User: What surface does this 83-residue minibinder cover on its target, a DUF306 domain-containing protein from Pseudomonadota?

Target: MDFQSFLANGQVSVAFGTTYEALPEGFKTIRRHDIDKASGAFALYPDGIELLFEDGRLCLVQYEIARLGTLRLAGNIITGRTSLQDFKGYLDALRISYTECTQDDQQILVTTQHVKIYFENGMFATALKSW

Starting binder: NNNEDVEYVPMIVTMPDGSTETLETDKEFLRQDLSSPKTVGRYLARKYGADRARLREVDGKLRYEIEKDGELTVVEVPLSDIN

The two are predicted to dock like this:
């Protein structure tokens, strides 16, 4: 699943609500990282993309730039140094609609497909979608 | 898969009513949150019904503050347990 399709269409490689047990076997070889061991909250990082499971079901997909290093959007390389202004320009060039809000000094862009894009100190940090 | 090489660290949750519980978390997540408060912080925010968790260093501890409707849930782990 590429980053542009995620932003534009909300596309994820695994459907929200999928149980860990129902995943293809290739996913079951990936190291499991428990966030809350007692409740069964954990993440998998296929190709560095975060898949978060709560109550045994996929509930969040996240592209964190610090983990991924680089991404591509509108033919441009996206890094942790990509500014909010440049990112908006790329979304506009692709005709991806969004709204902008600010929360606790953090700028957030929210696409019409409900992908939230977070910026720290004016620079791209992460993009995620929740169930 | 088996998580046999994973190092787990207990975090202490203090609820608004003063009650406590413990979360066991993969140490790697906490190390990552020190520079990018994203995965554990966002999970805690969602778990306790808030929009975000504020991350601070207080008295040698990593401290997540989750505020909902004027009530504060605090999650702490000693920094020595992360490094």
């Amino acid at each position: 699943m590429d980053f542009q399709s995620f932003l534009a269409n909300g596309q994820v490689s695994v459907a929200f609500g999928t149980t860990y047990e129902a995943l293809p076997e290739g996913f079951k070889t990936i190291r499991r990282h428990d966030i809350d061991k007692a409740s069964g909250a954990f993440a998998l990082y296929p190709d560095g993309i975060e898949l978060l499971f709560e109550d045994g079901r996929l509930c969040l997909v996240q592209y964190e730039i610090a983990r991924l290093g680089t991404l591509r959007l509108a033919g441009n390389i996206i890094t942790g140094r990509t500014s909010l202004q440049d990112f908006k320009g790329y979304l506009d060039a692709l005709r991806i609609s969004y709204t902008e809000c600010t929360q606790d000094d953090q700028q957030i862009l929210v696409t019409t497909q409900h992908v939230k894009i977070y910026f720290e100190n004016g620079m791209f940090a992460t993009a995620l979608k929740s169930w | 898969n088996n998580n046999e090489d994973v190092e787990y660290v207990p975090m202490i949750v203090t609820m608004p009513d003063g009650s406590t519980e413990t979360l066991e978390t993969d140490k790697e997540f906490l190390r990552q949150d020190l520079s990018s408060p994203k995965t554990v912080g966002r999970y805690l925010a969602r778990k306790y019904g808030a929009d975000r968790a504020r991350l601070r260093e207080v008295d040698g501890k990593l401290r997540y503050e989750i505020e909902k409707d004027g009530e504060l849930t605090v999650v702490e782990v000693p920094l020595s347990d992360i490094n």

Reply: It pairs a strand with target residues D34 to K37 and lays two helices over the neighbouring sheet, where hydrophobic I35 sits among acidic D36, E50, E54 and E64. All structures and outcomes here are computed, not measured.

User: In binder helix 2, S36 has no stable contact and K47 forms a salt bridge with target D36. How does S36Y with K47M affect the favourability of binding?

Reply: It is predicted to go down. Y36 hydrogen-bonds to target E64, but M47 only grazes D36. The lost charge pair may outweigh the gain, though neither substitution is isolated.

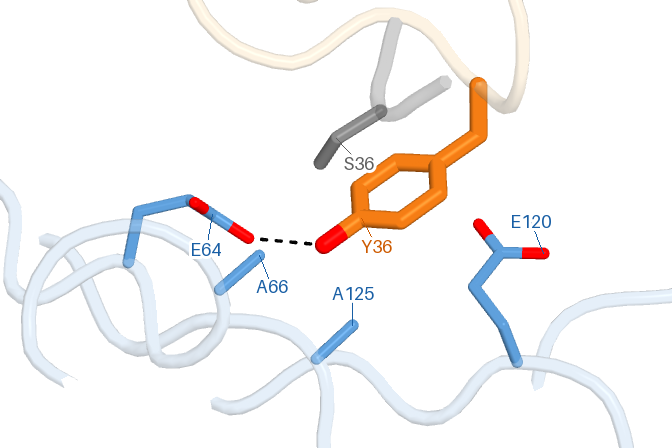
S36Y near target E64 and E120, with the old side chain gray, the new one orange and target residues blue. Only one of the repeated predictions is pictured each time, with dashes for its possible hydrogen bonds; the text counts only contacts that most of the models share.

User: Binder D26, in strand 2, bonds to target H33 and D34. Y43, in helix 2, rests on target I35 and A41 and hydrogen-bonds to D36 and S39. How does binding shift with D26A and Y43T?

Reply: Sharply downward in the prediction, with no reliable pose. Shortening both side chains probably strips away packing and hydrogen bonds.

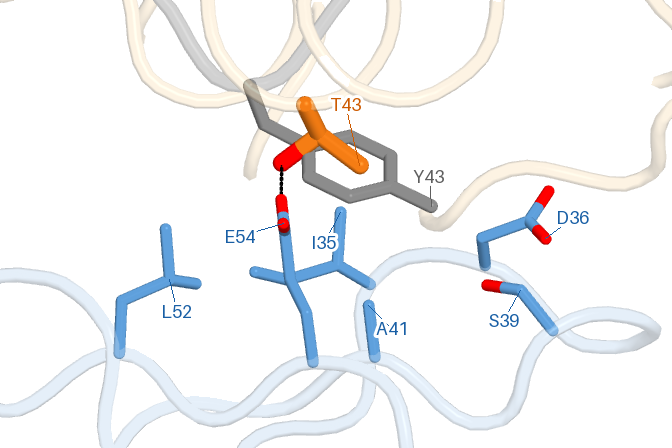
Y43T with target I35, D36, S39 and A41.

User: Binder loop residue R52 pairs with target D104. How does R52K change affinity?

Reply: Predicted affinity is about unchanged. Lysine keeps the salt bridge, so either positive side chain seems to serve. R52 stays.

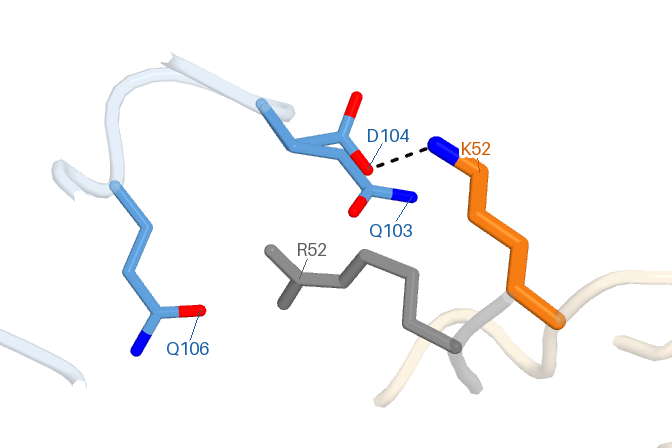
R52K beside target D104.

User: F29, in binder helix 1, lies against target H33, I35 and Y45. How does F29Y compare with the current lead?

Reply: Its predicted affinity falls short. The pose is uncertain, but the added hydroxyl may not fit this patch.

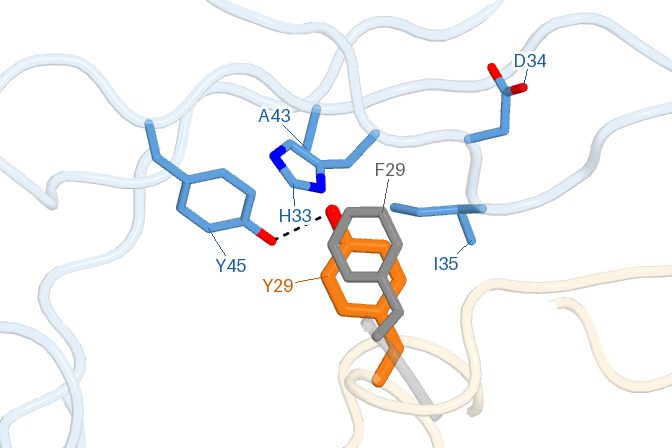
F29Y with target H33, I35 and Y45.

User: R42, in binder helix 2, hydrogen-bonds to target Y118 and touches L128. Does R42E make binding more or less favourable?

Reply: Less, by prediction. No dependable pose emerges, though a carboxylate plausibly suits this acidic face poorly.

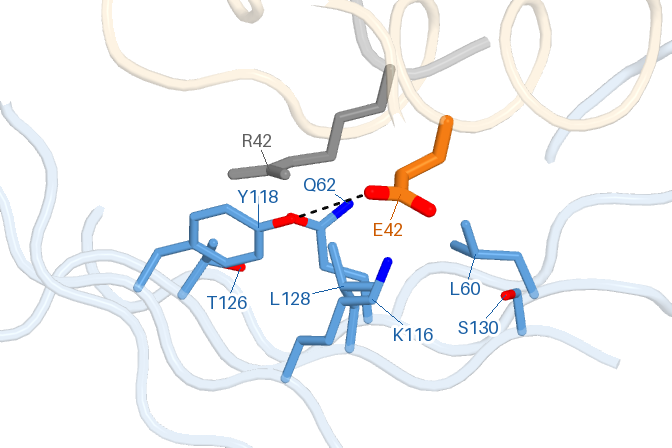
R42E with target Y118 and L128.

User: Back at binder F29, on the target's H33, I35 and Y45 patch, which way does F29H move binding?

Reply: Modelled binding moves downward. Histidine keeps those contacts and even hydrogen-bonds to Y45, but burying a polar ring may cost more than that bond repays.

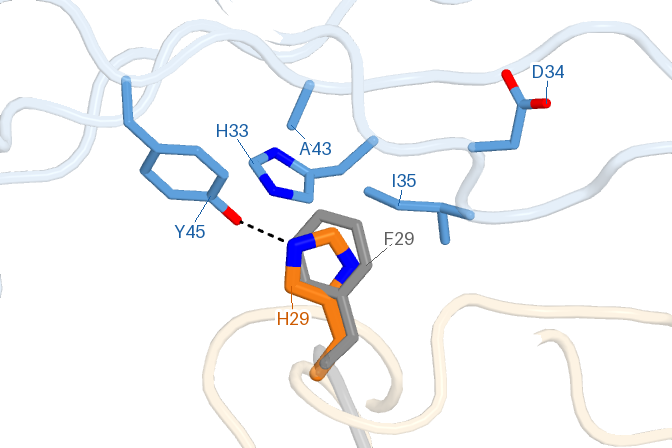
F29H with target H33, I35 and Y45.

User: What does replacing the same ring through F29L do to affinity?

Reply: It is expected to stay about the same. Leucine touches target H33 and I35 but not Y45, while helix 2 contacts rearrange. Nonpolar character apparently matters more than aromaticity. F29 stays.

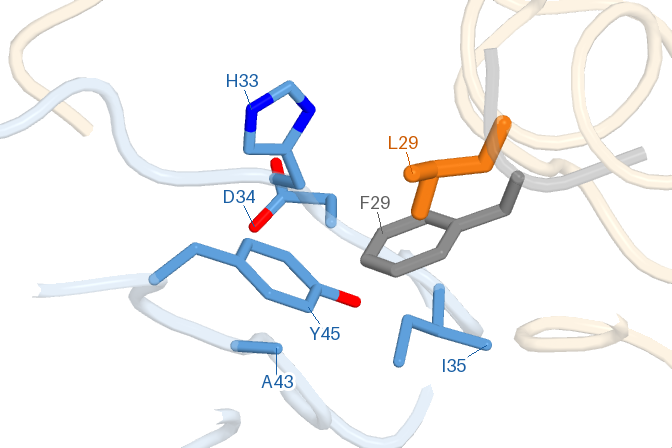
F29L with target H33, I35 and Y45.

User: The binder's terminal N1 brushes target Y20, while Y43 covers I35 and bonds to D36. How does the N1M, Y43L mutant compare?

Reply: It trails the current lead in predicted affinity and cannot be placed confidently. Losing the tyrosine is the likelier cause, since N1 makes so little contact.

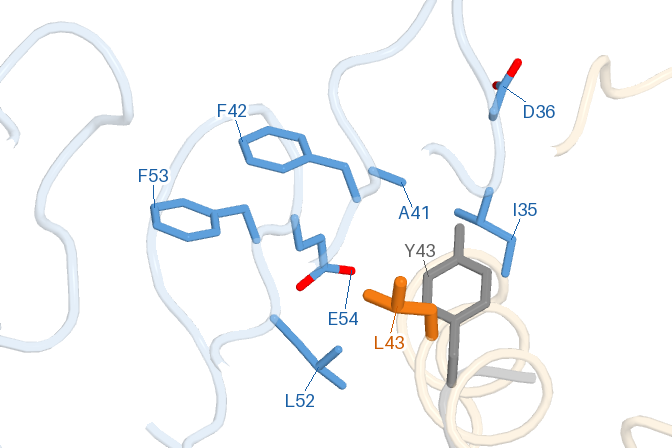
Y43L with target I35, D36 and A41.

User: Y43F removes only the binder hydroxyl, at a residue bonded to target D36 and S39. How is binding affected?

Reply: Its computed favourability drops. The pose is unresolved, but the result suggests that the hydroxyl's hydrogen bonds matter and a ring alone is insufficient.

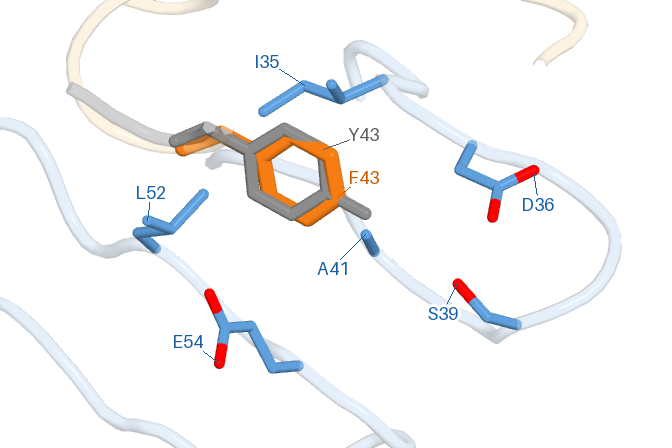
Y43F with target D36 and S39.

User: How does binding shift when K47I replaces the binder lysine paired with target D36?

Reply: It is predicted to fall steeply, leaving no trustworthy pose. Together with the mutant containing K47M, this suggests that D36 needs a positive partner.

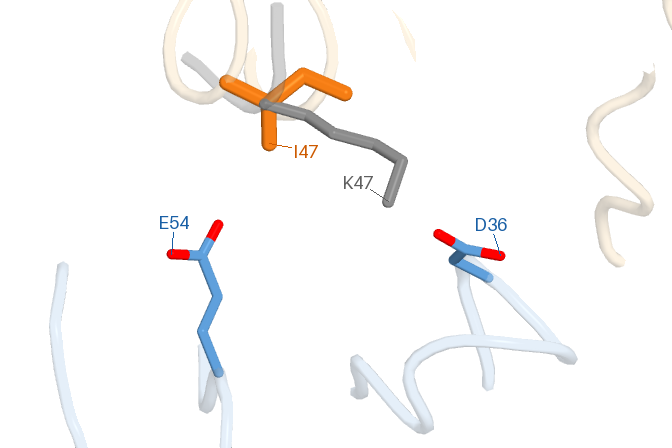
K47I with target D36 and E54.

User: Binder L23, in strand 2, touches target D36. T39, in helix 2, touches target I35 and hydrogen-bonds to E50. How do L23N and T39F together change affinity?

Reply: They lower predicted affinity, so the starting design remains the current lead. Without a clear pose, lost leucine packing and a nonpolar ring beside E50 are both plausible causes.

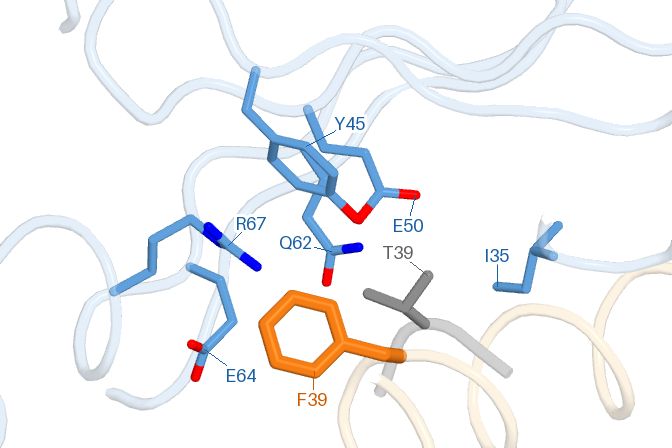
T39F with target I35 and E50.

User: K38, in binder helix 2, touches target E64 and pairs with E120. How does K38Y compare?

Reply: It far outperforms the start in predicted affinity and becomes the current lead. Y38 lies against target E64, E120, A125 and T126, and hydrogen-bonds to Q106, E120 and, through its backbone, Q62. This broader contact probably more than repays the lost salt bridge.

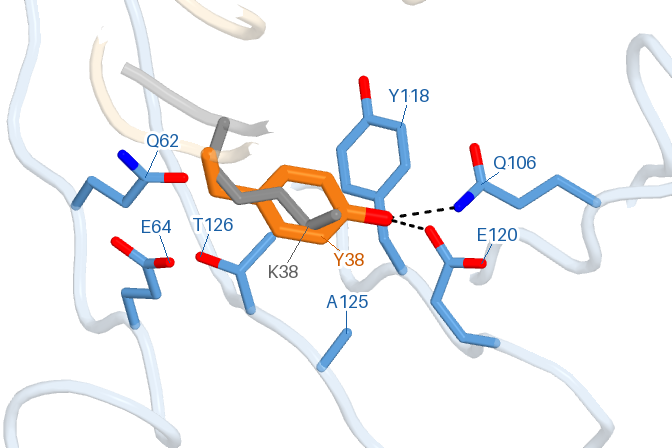
K38Y with target Q62, E64, Q106 and E120.

User: Neighbouring binder P37 has no lasting target contact. Does P37L shift binding?

Reply: Upward in the prediction, and it is carried forward with Y38. Leucine has no lasting contact either, but the pose moves: binder N3 reaches target R32 and D34, binder T25 gains packing against I35, and Y38 loses its stable contacts. Removing proline may relax the backbone, though local contacts do not explain the gain.

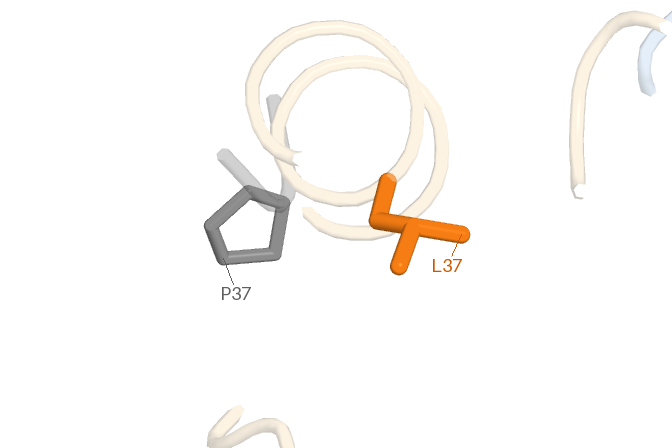
P37L, with the old binder laid onto the new pose and no target residue close enough to draw.

User: With binder Y38 now disengaged and T39 bonded to target E50, how does Y38K with T39R change affinity?

Reply: The pair raises predicted affinity, making this mutant the current lead. R39 forms a salt bridge with target E50 and lies across I35 and L52, while K38 finds no regular partner. Arginine's long stem and charged tip seem suited to this mixed surface, but neither substitution is tested alone.

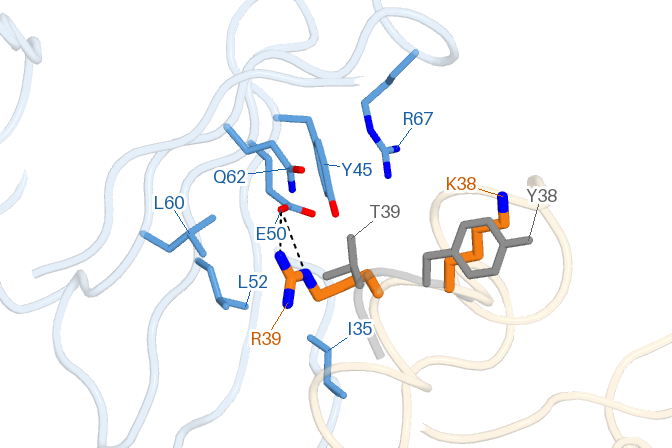
T39R and Y38K with target I35, E50 and L52.

User: T25, in binder strand 2, touches target I35 and hydrogen-bonds to its backbone. How does T25M compare?

Reply: Its predicted affinity falls far short of the current lead's. Methionine still touches I35 but loses the bond, and the pose moves, breaking the hydrogen bonds from binder Y8 to target D34 and binder D26 to target H33. The small, polar threonine probably keeps the strands aligned.

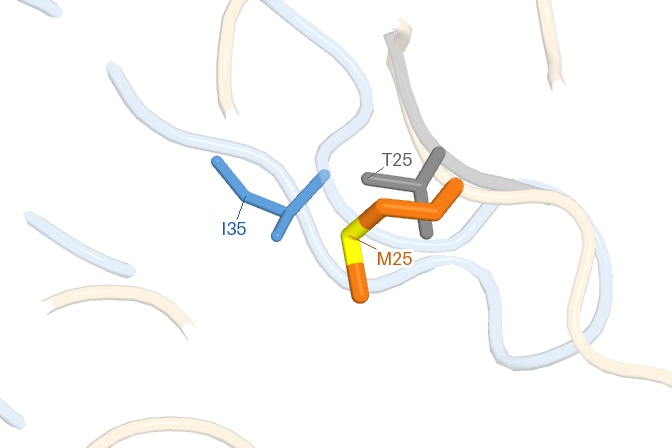
T25M beside target I35, with the old binder laid onto the new pose.

User: Y8, in binder strand 1, hydrogen-bonds to target D34 and rests against D34 and K37. How does Y8Q affect the favourability of binding?

Reply: It is computed to drop sharply. Glutamine scarcely reaches either residue, and in the altered pose binder D26 approaches the like-charged target D34. The ring likely braces this edge of the interface.

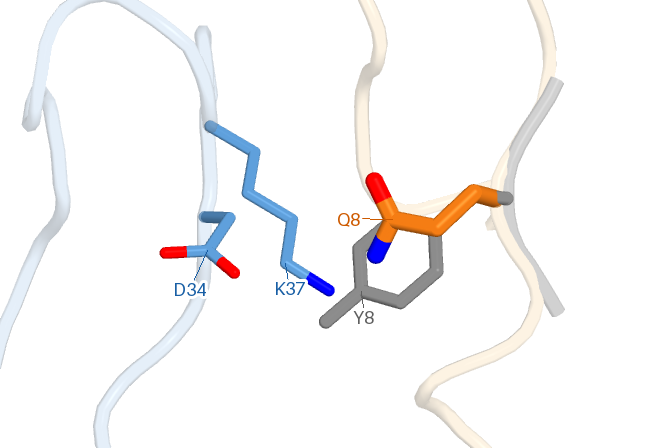
Y8Q with target D34 and K37, with the old binder laid onto the new pose.

User: Which design is best overall?

Reply: The one carrying P37L and T39R, with position 38 back to lysine. It has a confidently modelled interface and is predicted to bind far better than the start.

Final binder: NNNEDVEYVPMIVTMPDGSTETLETDKEFLRQDLSSLKRVGRYLARKYGADRARLREVDGKLRYEIEKDGELTVVEVPLSDIN

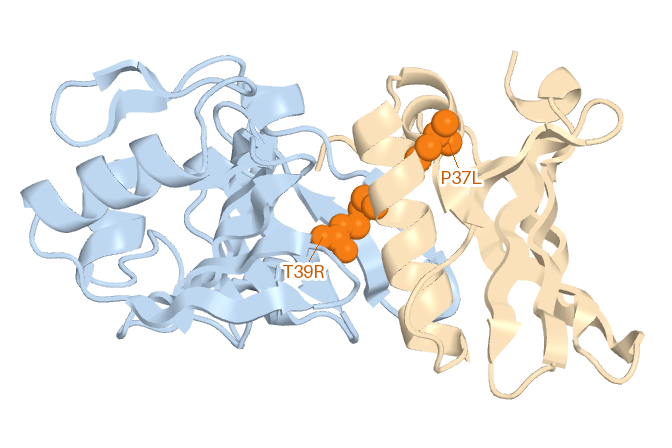
The final complex, with the target pale blue, the binder pale orange and the P37L and T39R side chains as orange spheres.

User: What does this target want from a binder?

Reply: The predictions favor a strand paired with the target's D34 to K37 edge, supported by threonine at binder position 25 and tyrosine at 8. Over target I35, they favor nonpolar phenylalanine or leucine at binder 29 and tyrosine at 43, its hydroxyl reaching target D36. Positive side chains suit the acidic surroundings: binder K47 for target D36 and probably binder R39 for target E50. Leucine is preferred to proline at binder 37, while tyrosine's benefit at 38 appears to depend on the pose.

They disfavor polar rings at binder 29, methionine at 25, glutamine at 8, glutamate at 42, and removing the hydroxyl at 43 or the charge at 47.